# Design review: a minibinder for a Microgenomates four-helix bundle protein

The target was a four-helix bundle protein from the Microgenomates group.

Target sequence: MKGKVRKPEDIRERTFKFALRVIKLCKELPKNEINRVLINQVLRSGTSIGANLEEALGAHTKAEFTNSTNIAKKEARETNYWLRIMAESNSLKMKRRMENLLDEAEEILKILTSSVKKLKNT

Starting binder sequence: MKMTAAAKADFKDALQKILRKHDAGEYEFDAPEDVKLRRRFIRAALNYPFSDVDEVILSFIEE

Co-folded model of the target and the binder:
């Protein structure tokens, strides 16, 4: 396995791994009342991104595929929102730890935004 | 539709196995066994009310 050329990551795989990172972050957060609210919100939105992309694979029409992909995009935007609130509501050490996850959340949103735009133009 | 206790246990089992394999670098996205684990997780997330799915995930992260 080591030293092998990596094929480009499938967005389904990327968003699945992202969901796992969100779950792990939530496990490590201090369990105060504010964080429990944020955890609830971000778990739903963060795990829904990949789930809707898997749903898109079962689509019978371009319109169904576009709709499921668009839902995934909306969930990615919501996830970005909750993660940013979470980062600002916790310690600077926790915020620094979240930097790579925040970057990935934004990249996923950019990818899905482009995908939806392309789907709607064709 | 409400998750049964058995369905919650199945979902938690799949999530735990996925996280363990991923942390060990052993989760393979397209491997048949790992596809089965992921589908168990995703099926629960898509087919049950979020309040039931959330309860399981929160119980796991509270442990």
């Amino acid at each position: 396995m080591k030293g092998k050329v990596r094929k480009p990551e499938d967005i389904r795989e990327r968003t699945f791994k992202f969901a796992l990172r969100v779950i792990k972050l939530c496990k490590e957060l201090p369990k105060n009342e504010i964080n429990r609210v944020l955890i609830n919100q971000v778990l739903r939105s963060g795990t829904s991104i990949g789930a809707n992309l898997e749903e898109a694979l079962g689509a019978h029409t371009k319109a169904e595929f576009t709709n499921s992909t668009n839902i995934a995009k909306k969930e990615a935007r919501e996830t970005n929102y909750w993660l940013r609130i979470m980062a600002e509501s916790n310690s600077l050490k926790m915020k620094r730890r979240m930097e790579n996850l925040l970057d990935e959340a934004e990249e996923i949103l950019k990818i899905l935004t482009s995908s939806v735009k392309k789907l709607k133009n064709t | 539709m409400k998750m049964t206790a058995a369905a919650k246990a199945d979902f938690k089992d799949a999530l735990q196995k996925i996280l363990r394999k991923h942390d060990a670098g052993e989760y393979e996205f397209d491997a048949p066994e790992d596809v089965k684990l992921r589908r168990r997780f995703i099926r629960a997330a898509l087919n049950y009310p979020f309040s039931d799915v959330d309860e399981v995930i929160l119980s796991f992260i509270e442990e």

All structures and binding outcomes described here were predicted by computation, not measured.

## Step 1. Leucine 46 to methionine

Leu46, in the binder's second helix, rested against target Ala51. Methionine was predicted to be tolerated, and the starting design remained the parent sequence. Met46 touched the same alanine, so the more flexible hydrophobic chain apparently added little.

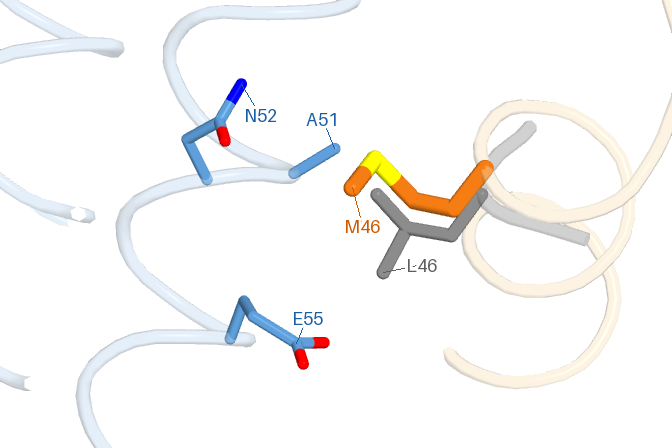
Leucine 46 to methionine near target Ala51, Asn52 and Glu55, with the old side chain gray, the new one orange and target residues blue. The close-ups each come from a single predicted structure, whose polar contacts are dashed; a bond that most other predictions lack is treated as absent in the text.

## Step 2. Alanine 45 to leucine

Binder Ala45, also in helix 2, had no consistent contact with the target. With leucine, the modelled interface improved greatly, and this variant became the parent sequence. Leu45 reached target Thr47, probably filling space that a methyl group had left open. Binder Phe41 exchanged its contact with Thr47 for target Phe16, and binder Leu58 lost touch with target Leu43.

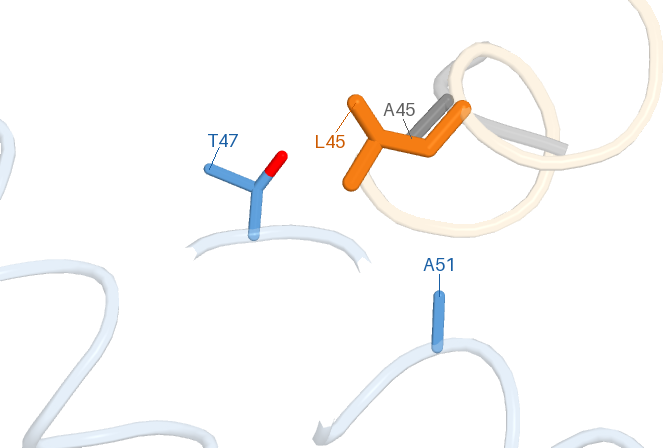
Alanine 45 to leucine, with target Thr47 and Ala51.

## Step 3. Histidine 22 to tyrosine and glutamate 62 to arginine

Binder His22 in helix 1 lay against target Leu20, while Glu62 in helix 3 formed a salt bridge with target Arg36. The pair was predicted to be severely damaging and was dropped. No reliable binding geometry emerged. A larger ring might have crowded Leu20, or Arg62 might have repelled Arg36, but this step could not separate the effects.

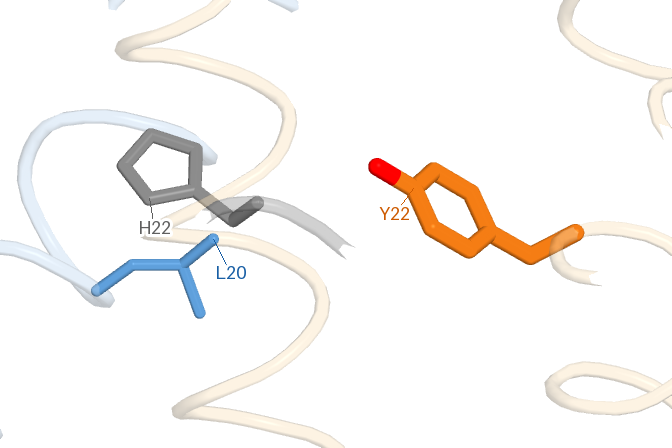
Histidine 22 to tyrosine, overlaid on the earlier pose beside target Leu20.

## Step 4. Isoleucine 18 to tryptophan

From helix 1, binder Ile18 made hydrophobic contact with target Phe16 and Leu20. The tryptophan variant underperformed badly in silico and was set aside. Its placement on the target was uncertain, possibly because the bulky indole did not fit where isoleucine had.

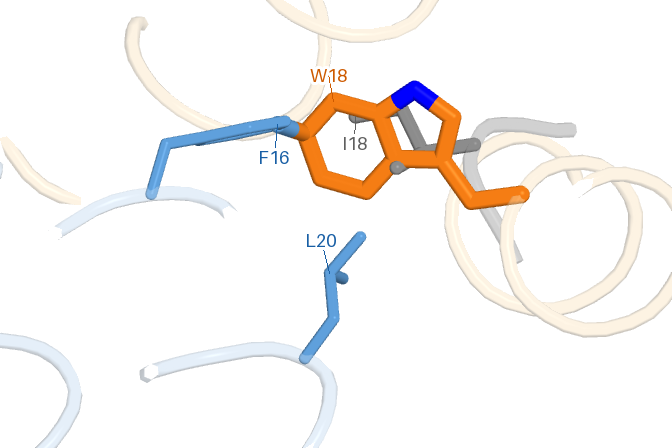
Isoleucine 18 to tryptophan, with target Phe16 and Leu20.

## Step 5. Isoleucine 18 to methionine

This mutation put an unbranched chain at the same binder position, facing target Phe16 and Leu20. The modelled interaction got much weaker, so Ile18 stayed. Again the binder could not be placed with confidence. Since both replacements were hydrophobic, the site seemed to depend on isoleucine's compact, branched shape.

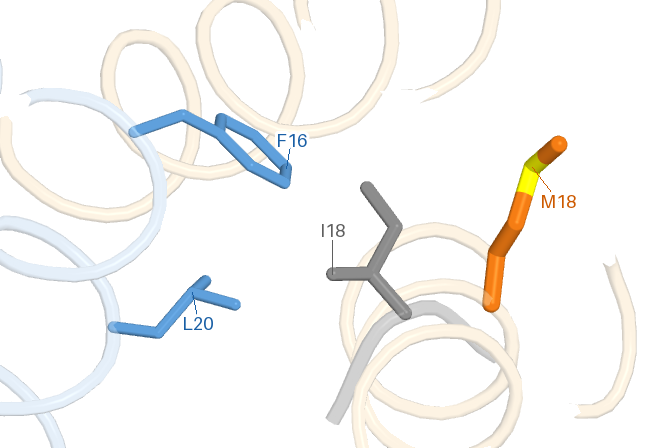
Isoleucine 18 to methionine, overlaid on the earlier pose beside target Phe16 and Leu20.

## Step 6. Tyrosine 27 to histidine and phenylalanine 60 to aspartate

Tyr27, in a binder loop, leaned on target Phe16, whereas Phe60 in helix 3 only grazed target Lys27. Together the mutations were predicted to destabilize the complex greatly, and neither was kept. No dependable arrangement resulted. Reduced aromatic packing on Phe16 or a new charge in a hydrophobic stretch of helix 3 could have been responsible.

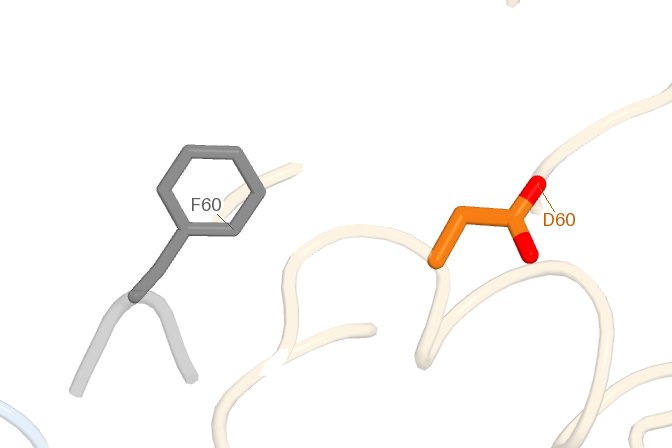
Phenylalanine 60 to aspartate, overlaid on the earlier pose with no target residue near enough to draw.

## Step 7. Histidine 22 to phenylalanine

Binder His22, the neighbor of target Leu20, was now changed alone. The modelled interface deteriorated sharply, and histidine was retained. The variant had no convincing docked position. Like tyrosine in step 3, phenylalanine brought a larger ring without nitrogens, suggesting that histidine's size or polarity mattered.

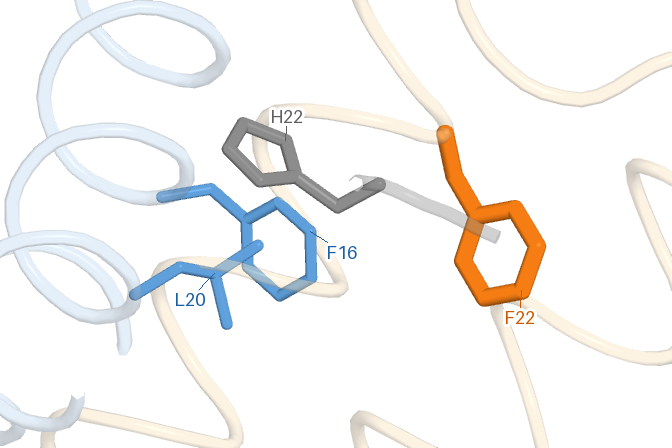
Histidine 22 to phenylalanine, overlaid on the earlier pose beside target Phe16 and Leu20.

## Step 8. Phenylalanine 29 to isoleucine and arginine 38 to proline

The binder's loop residue Phe29 covered target Arg12, Glu13 and Phe16. Its Arg38, in helix 2, touched Phe16 and formed a salt bridge with target Glu54. Predicted to be highly damaging, the combination was discarded. Its contacts could not be trusted. Proline was a plausible cause, since it removes the charge and disrupts helical hydrogen bonding, but it was not tested alone.

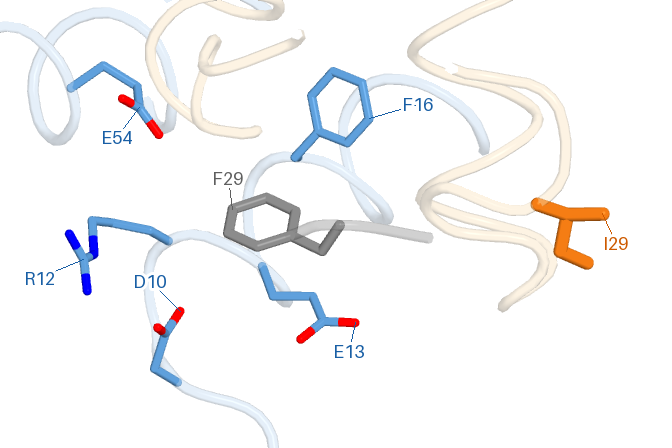
Phenylalanine 29 to isoleucine, overlaid on the earlier pose near target Arg12, Glu13 and Phe16.

## Step 9. Isoleucine 61 to methionine

In helix 3, binder Ile61 sat against target Cys26, Lys27 and Leu43. The modelled interaction held about steady with methionine, leaving the parent sequence unchanged. Met61 kept those neighbors and added target Ile23, but binder Glu62 lost its salt bridge to target Arg36, perhaps offsetting the extra packing.

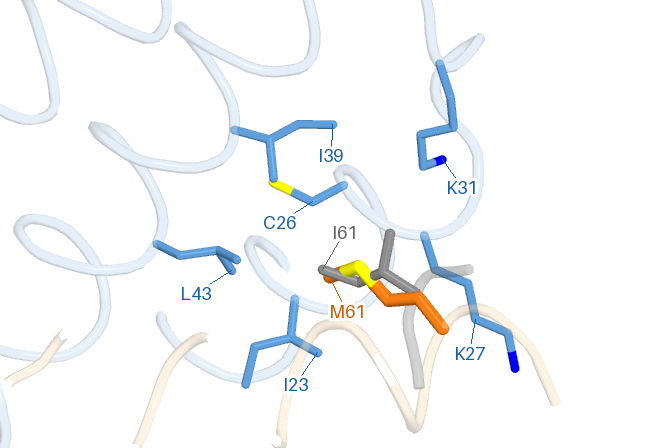
Isoleucine 61 to methionine, with target Ile23, Cys26, Lys27 and Leu43.

## Step 10. Isoleucine 57 to tyrosine

Binder Ile57, a turn earlier in helix 3, met target Leu43. Tyrosine was predicted to destabilize the complex severely and was not adopted. The binding mode became uncertain. A long, rigid side chain with a polar tip was probably a poor match for this aliphatic contact.

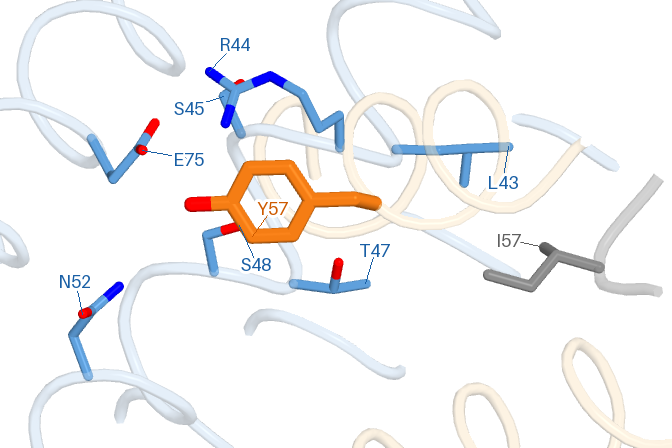
Isoleucine 57 to tyrosine, overlaid on the earlier pose near target Leu43, Arg44 and Thr47.

## Step 11. Glutamate 28 to tyrosine

Glu28, in the binder's loop, made no lasting contact with the target. In silico, the variant performed about as well as the parent sequence and did not replace it. Tyr28 did not engage the target either, which likely explained the indifference.

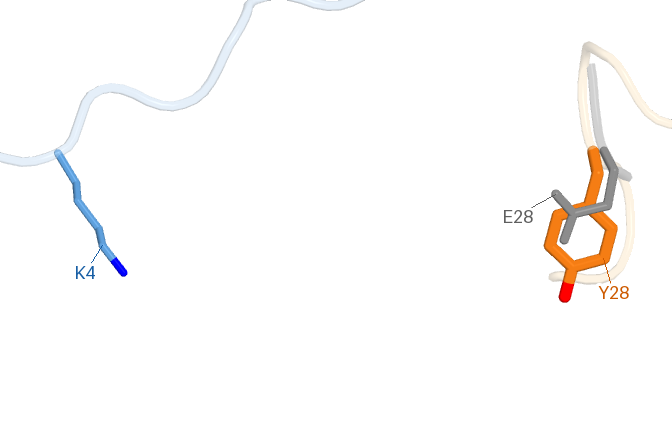
Glutamate 28 to tyrosine, with target Lys4.

## Step 12. Arginine 38 to tryptophan and phenylalanine 60 to glutamine

Binder Arg38 lay along target Phe16 and paired with Glu54, while binder Phe60 brushed target Lys27. This variant underperformed by a wide margin in silico and was dropped. It gave no credible docking geometry. Tryptophan may have been too bulky at position 38, or polar glutamine may have unsettled helix 3.

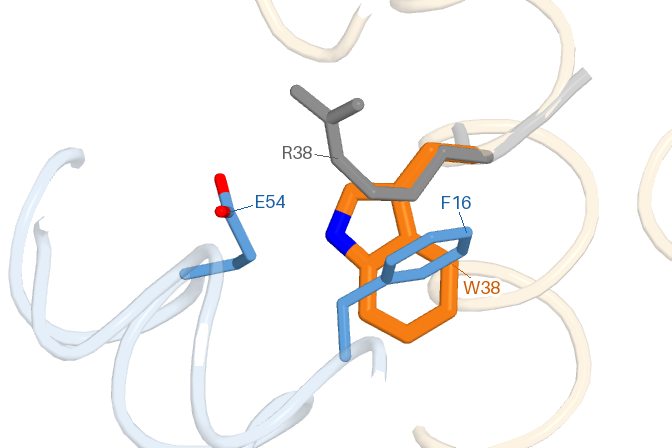
Arginine 38 to tryptophan, with target Phe16 and Glu54.

## Step 13. Phenylalanine 29 to aspartate and phenylalanine 60 to leucine

Binder Phe29 contacted target Arg12, Glu13 and Phe16, and binder Phe60 just reached target Lys27. The mutations were predicted to be tolerated, though they were not carried forward. Leu60 still skimmed Lys27. Asp29 touched Glu13 and formed a salt bridge with target Lys17, but sat near the like charges of target Glu9 and Glu13.

Binder Asp30 also approached Glu13, Arg38 lost its bridge to target Glu54, and Ile42 left target Ala51. The new salt bridge may have compensated, although the contacts did not fully explain the neutral result.

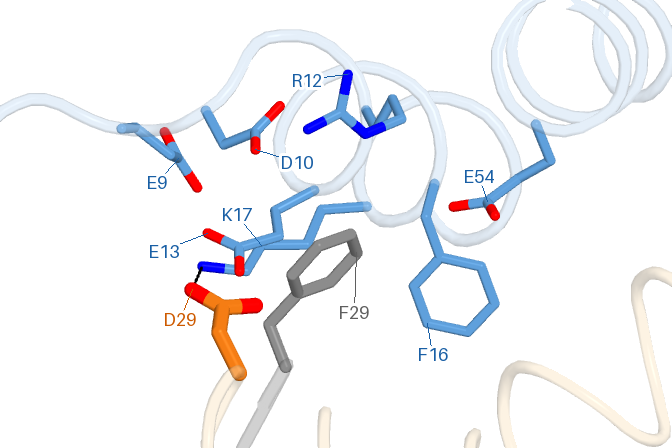
Phenylalanine 29 to aspartate, with target Glu9, Arg12, Glu13, Phe16 and Lys17.

## Step 14. Leucine 19 to threonine and glutamate 62 to aspartate

Binder Leu19 in helix 1 rested on target Leu20, and binder Glu62 paired with target Arg36. The modelled interface neither improved nor deteriorated appreciably, so the parent sequence stood. Thr19 scarcely reached Leu20, but Asp62 preserved the salt bridge and binder Phe60 gained contact with target Ile23, possibly balancing the loss.

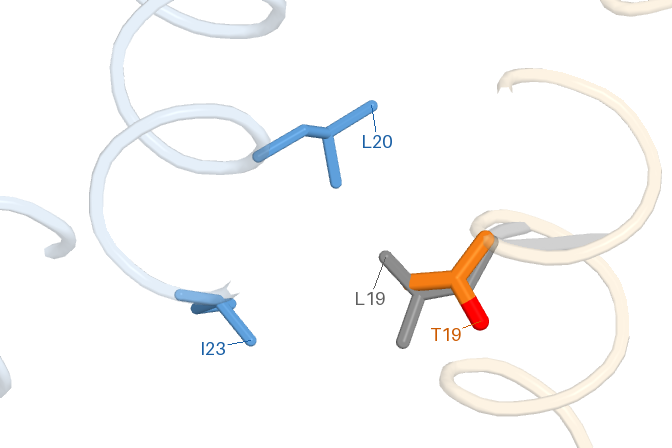
Leucine 19 to threonine, with target Leu20 and Ile23.

## Step 15. Isoleucine 42 to tyrosine

Binder Ile42, in helix 2, touched target Ala51 and Glu54. Tyrosine was predicted to be advantageous and joined Leu45 in the parent sequence. Tyr42 kept those contacts and extended to target Phe16 and Gly50, where glycine's lack of a side chain probably left room for the ring. Binder Arg39 also gained a salt bridge with Glu54, and Phe41 returned to target Thr47.

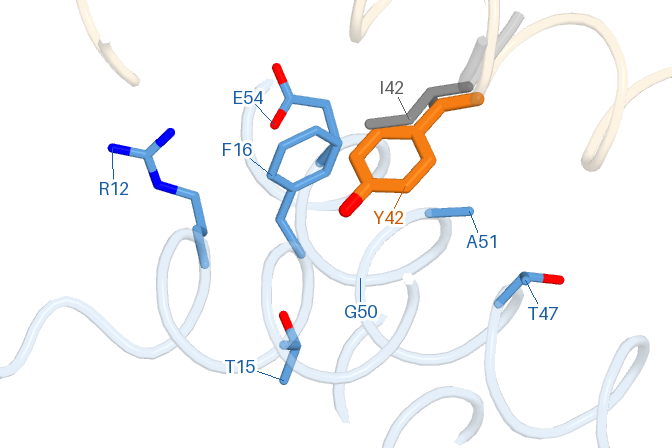
Isoleucine 42 to tyrosine, with target Phe16, Gly50, Ala51 and Glu54.

## Step 16. Phenylalanine 11 to leucine

Phe11, in the binder's first helix, had no regular partner on the target. Leucine left the modelled interaction about as strong as before and was not retained. Leu11 likewise stayed clear of the target, suggesting little direct role for this position.

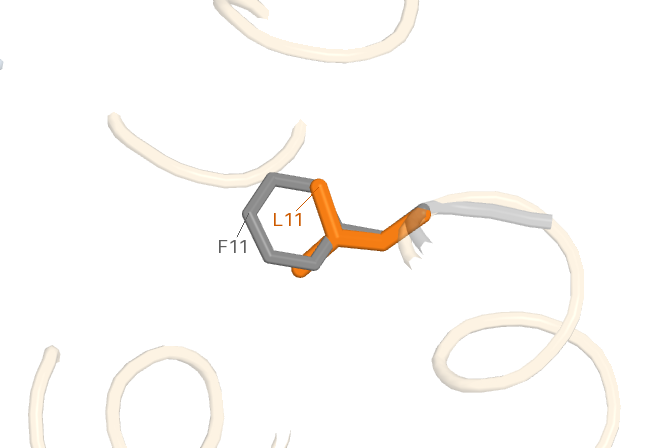
Phenylalanine 11 to leucine, with no target residue close enough to show.

## Step 17. Phenylalanine 41 to histidine

In the parent sequence, Phe41 of helix 2 pressed against target Thr47. Histidine made the modelled interaction far weaker, so phenylalanine stayed. No well-defined complex was obtained. The smaller, more polar ring probably could not sustain the hydrophobic packing around binder Tyr42 and Leu45.

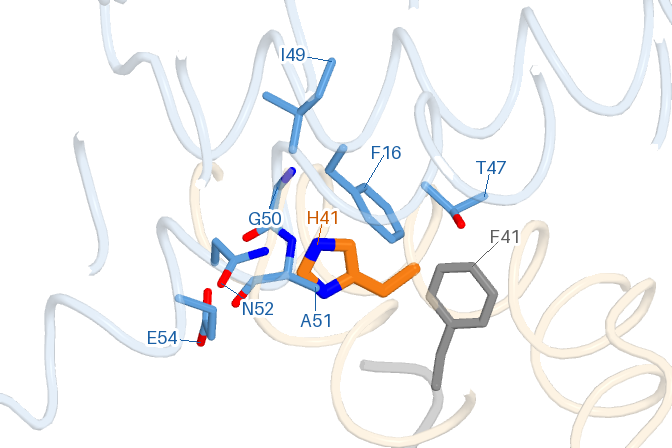
Phenylalanine 41 to histidine, overlaid on the earlier pose near target Phe16, Thr47 and Gly50.

## Step 18. Aspartate 54 to glycine and phenylalanine 60 to valine

In binder helix 3, Asp54 was hydrogen-bonded to target Asn40, and Phe60 made glancing contact with target Lys27. The variant outperformed the parent sequence in silico and took its place. Neither Gly54 nor Val60 consistently touched the target, so the contacts did not explain the gain, and neither mutation could be credited alone.

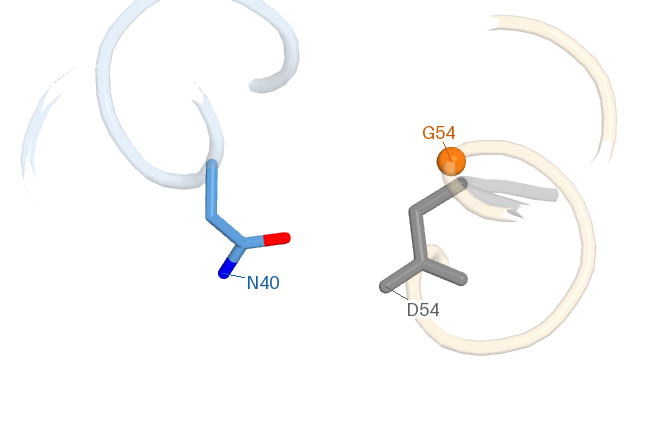
Aspartate 54 to glycine, with target Asn40.

## Step 19. Phenylalanine 29 to leucine and tyrosine 42 to glutamine

Binder Phe29 lay over target Arg12, Glu13 and Phe16, while binder Tyr42 spanned target Phe16, Gly50, Ala51 and Glu54. With both replaced, the modelled interface deteriorated greatly, and the variant was rejected. Leu29 kept only Glu13, and Gln42 only Ala51 and Glu54, so neither reached Phe16. Because step 13 had tolerated removing Phe29, losing Tyr42 seemed the likelier cause, though it was not isolated.

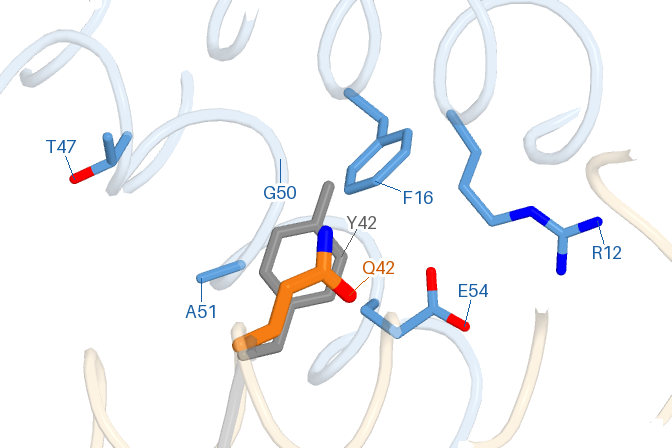
Tyrosine 42 to glutamine, with target Phe16, Gly50, Ala51 and Glu54.

## The best design and what the predictions favored

The best design came from step 18 and far outperformed the starting binder in silico. It combined alanine 45 to leucine, isoleucine 42 to tyrosine, aspartate 54 to glycine and phenylalanine 60 to valine.

Final binder sequence: MKMTAAAKADFKDALQKILRKHDAGEYEFDAPEDVKLRRRFYRALLNYPFSDVGEVILSVIEE

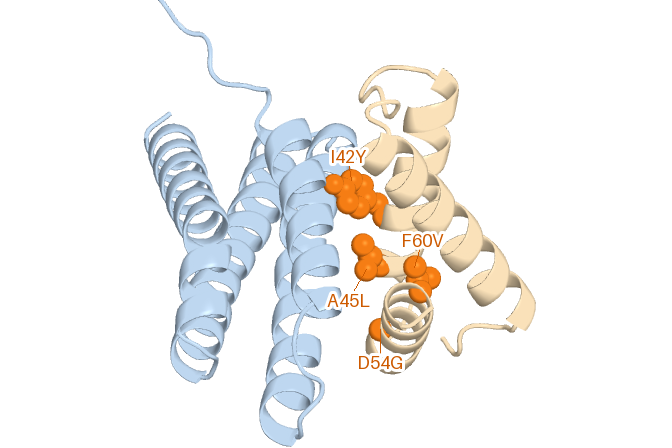
The whole final complex, with the target pale blue, the binder pale orange and side chains that differ from the start as orange spheres.

The predictions favored close, largely hydrophobic packing across the target's helices. In the confidently modelled final interface, binder Ile18, Tyr27, Phe29, Arg38 and Tyr42 surrounded target Phe16, while Ile18 and His22 covered target Leu20. The clearest gains came from larger side chains facing small target residues: leucine at binder position 45 against Thr47, and tyrosine at 42 over Gly50 and Ala51. Beside them, position 41 favored phenylalanine over histidine.

From helix 3, binder Phe50 and Ile57 met target Leu43, and Ile61 met target Cys26 and Lys27. Complementary charges accompanied this packing, with binder Arg38 and Arg39 paired to target Glu54, and binder Asp23 to target Lys24. Binder positions 11, 28, 46 and 61 accepted the single mutations tried without predicted gain.

The predictions argued against reshaping Ile18, enlarging the ring at 22, putting tyrosine at 57 or making 41 more polar. Proline or tryptophan at 38, histidine at 27, glutamine at 42, polar residues at 60 and charge reversal at 62 were also suspect, but only on the evidence of paired mutations. Overall, the predictions favored adding bulk where the target's side chains were small and preserving the existing fit around its Leu20 and Leu43.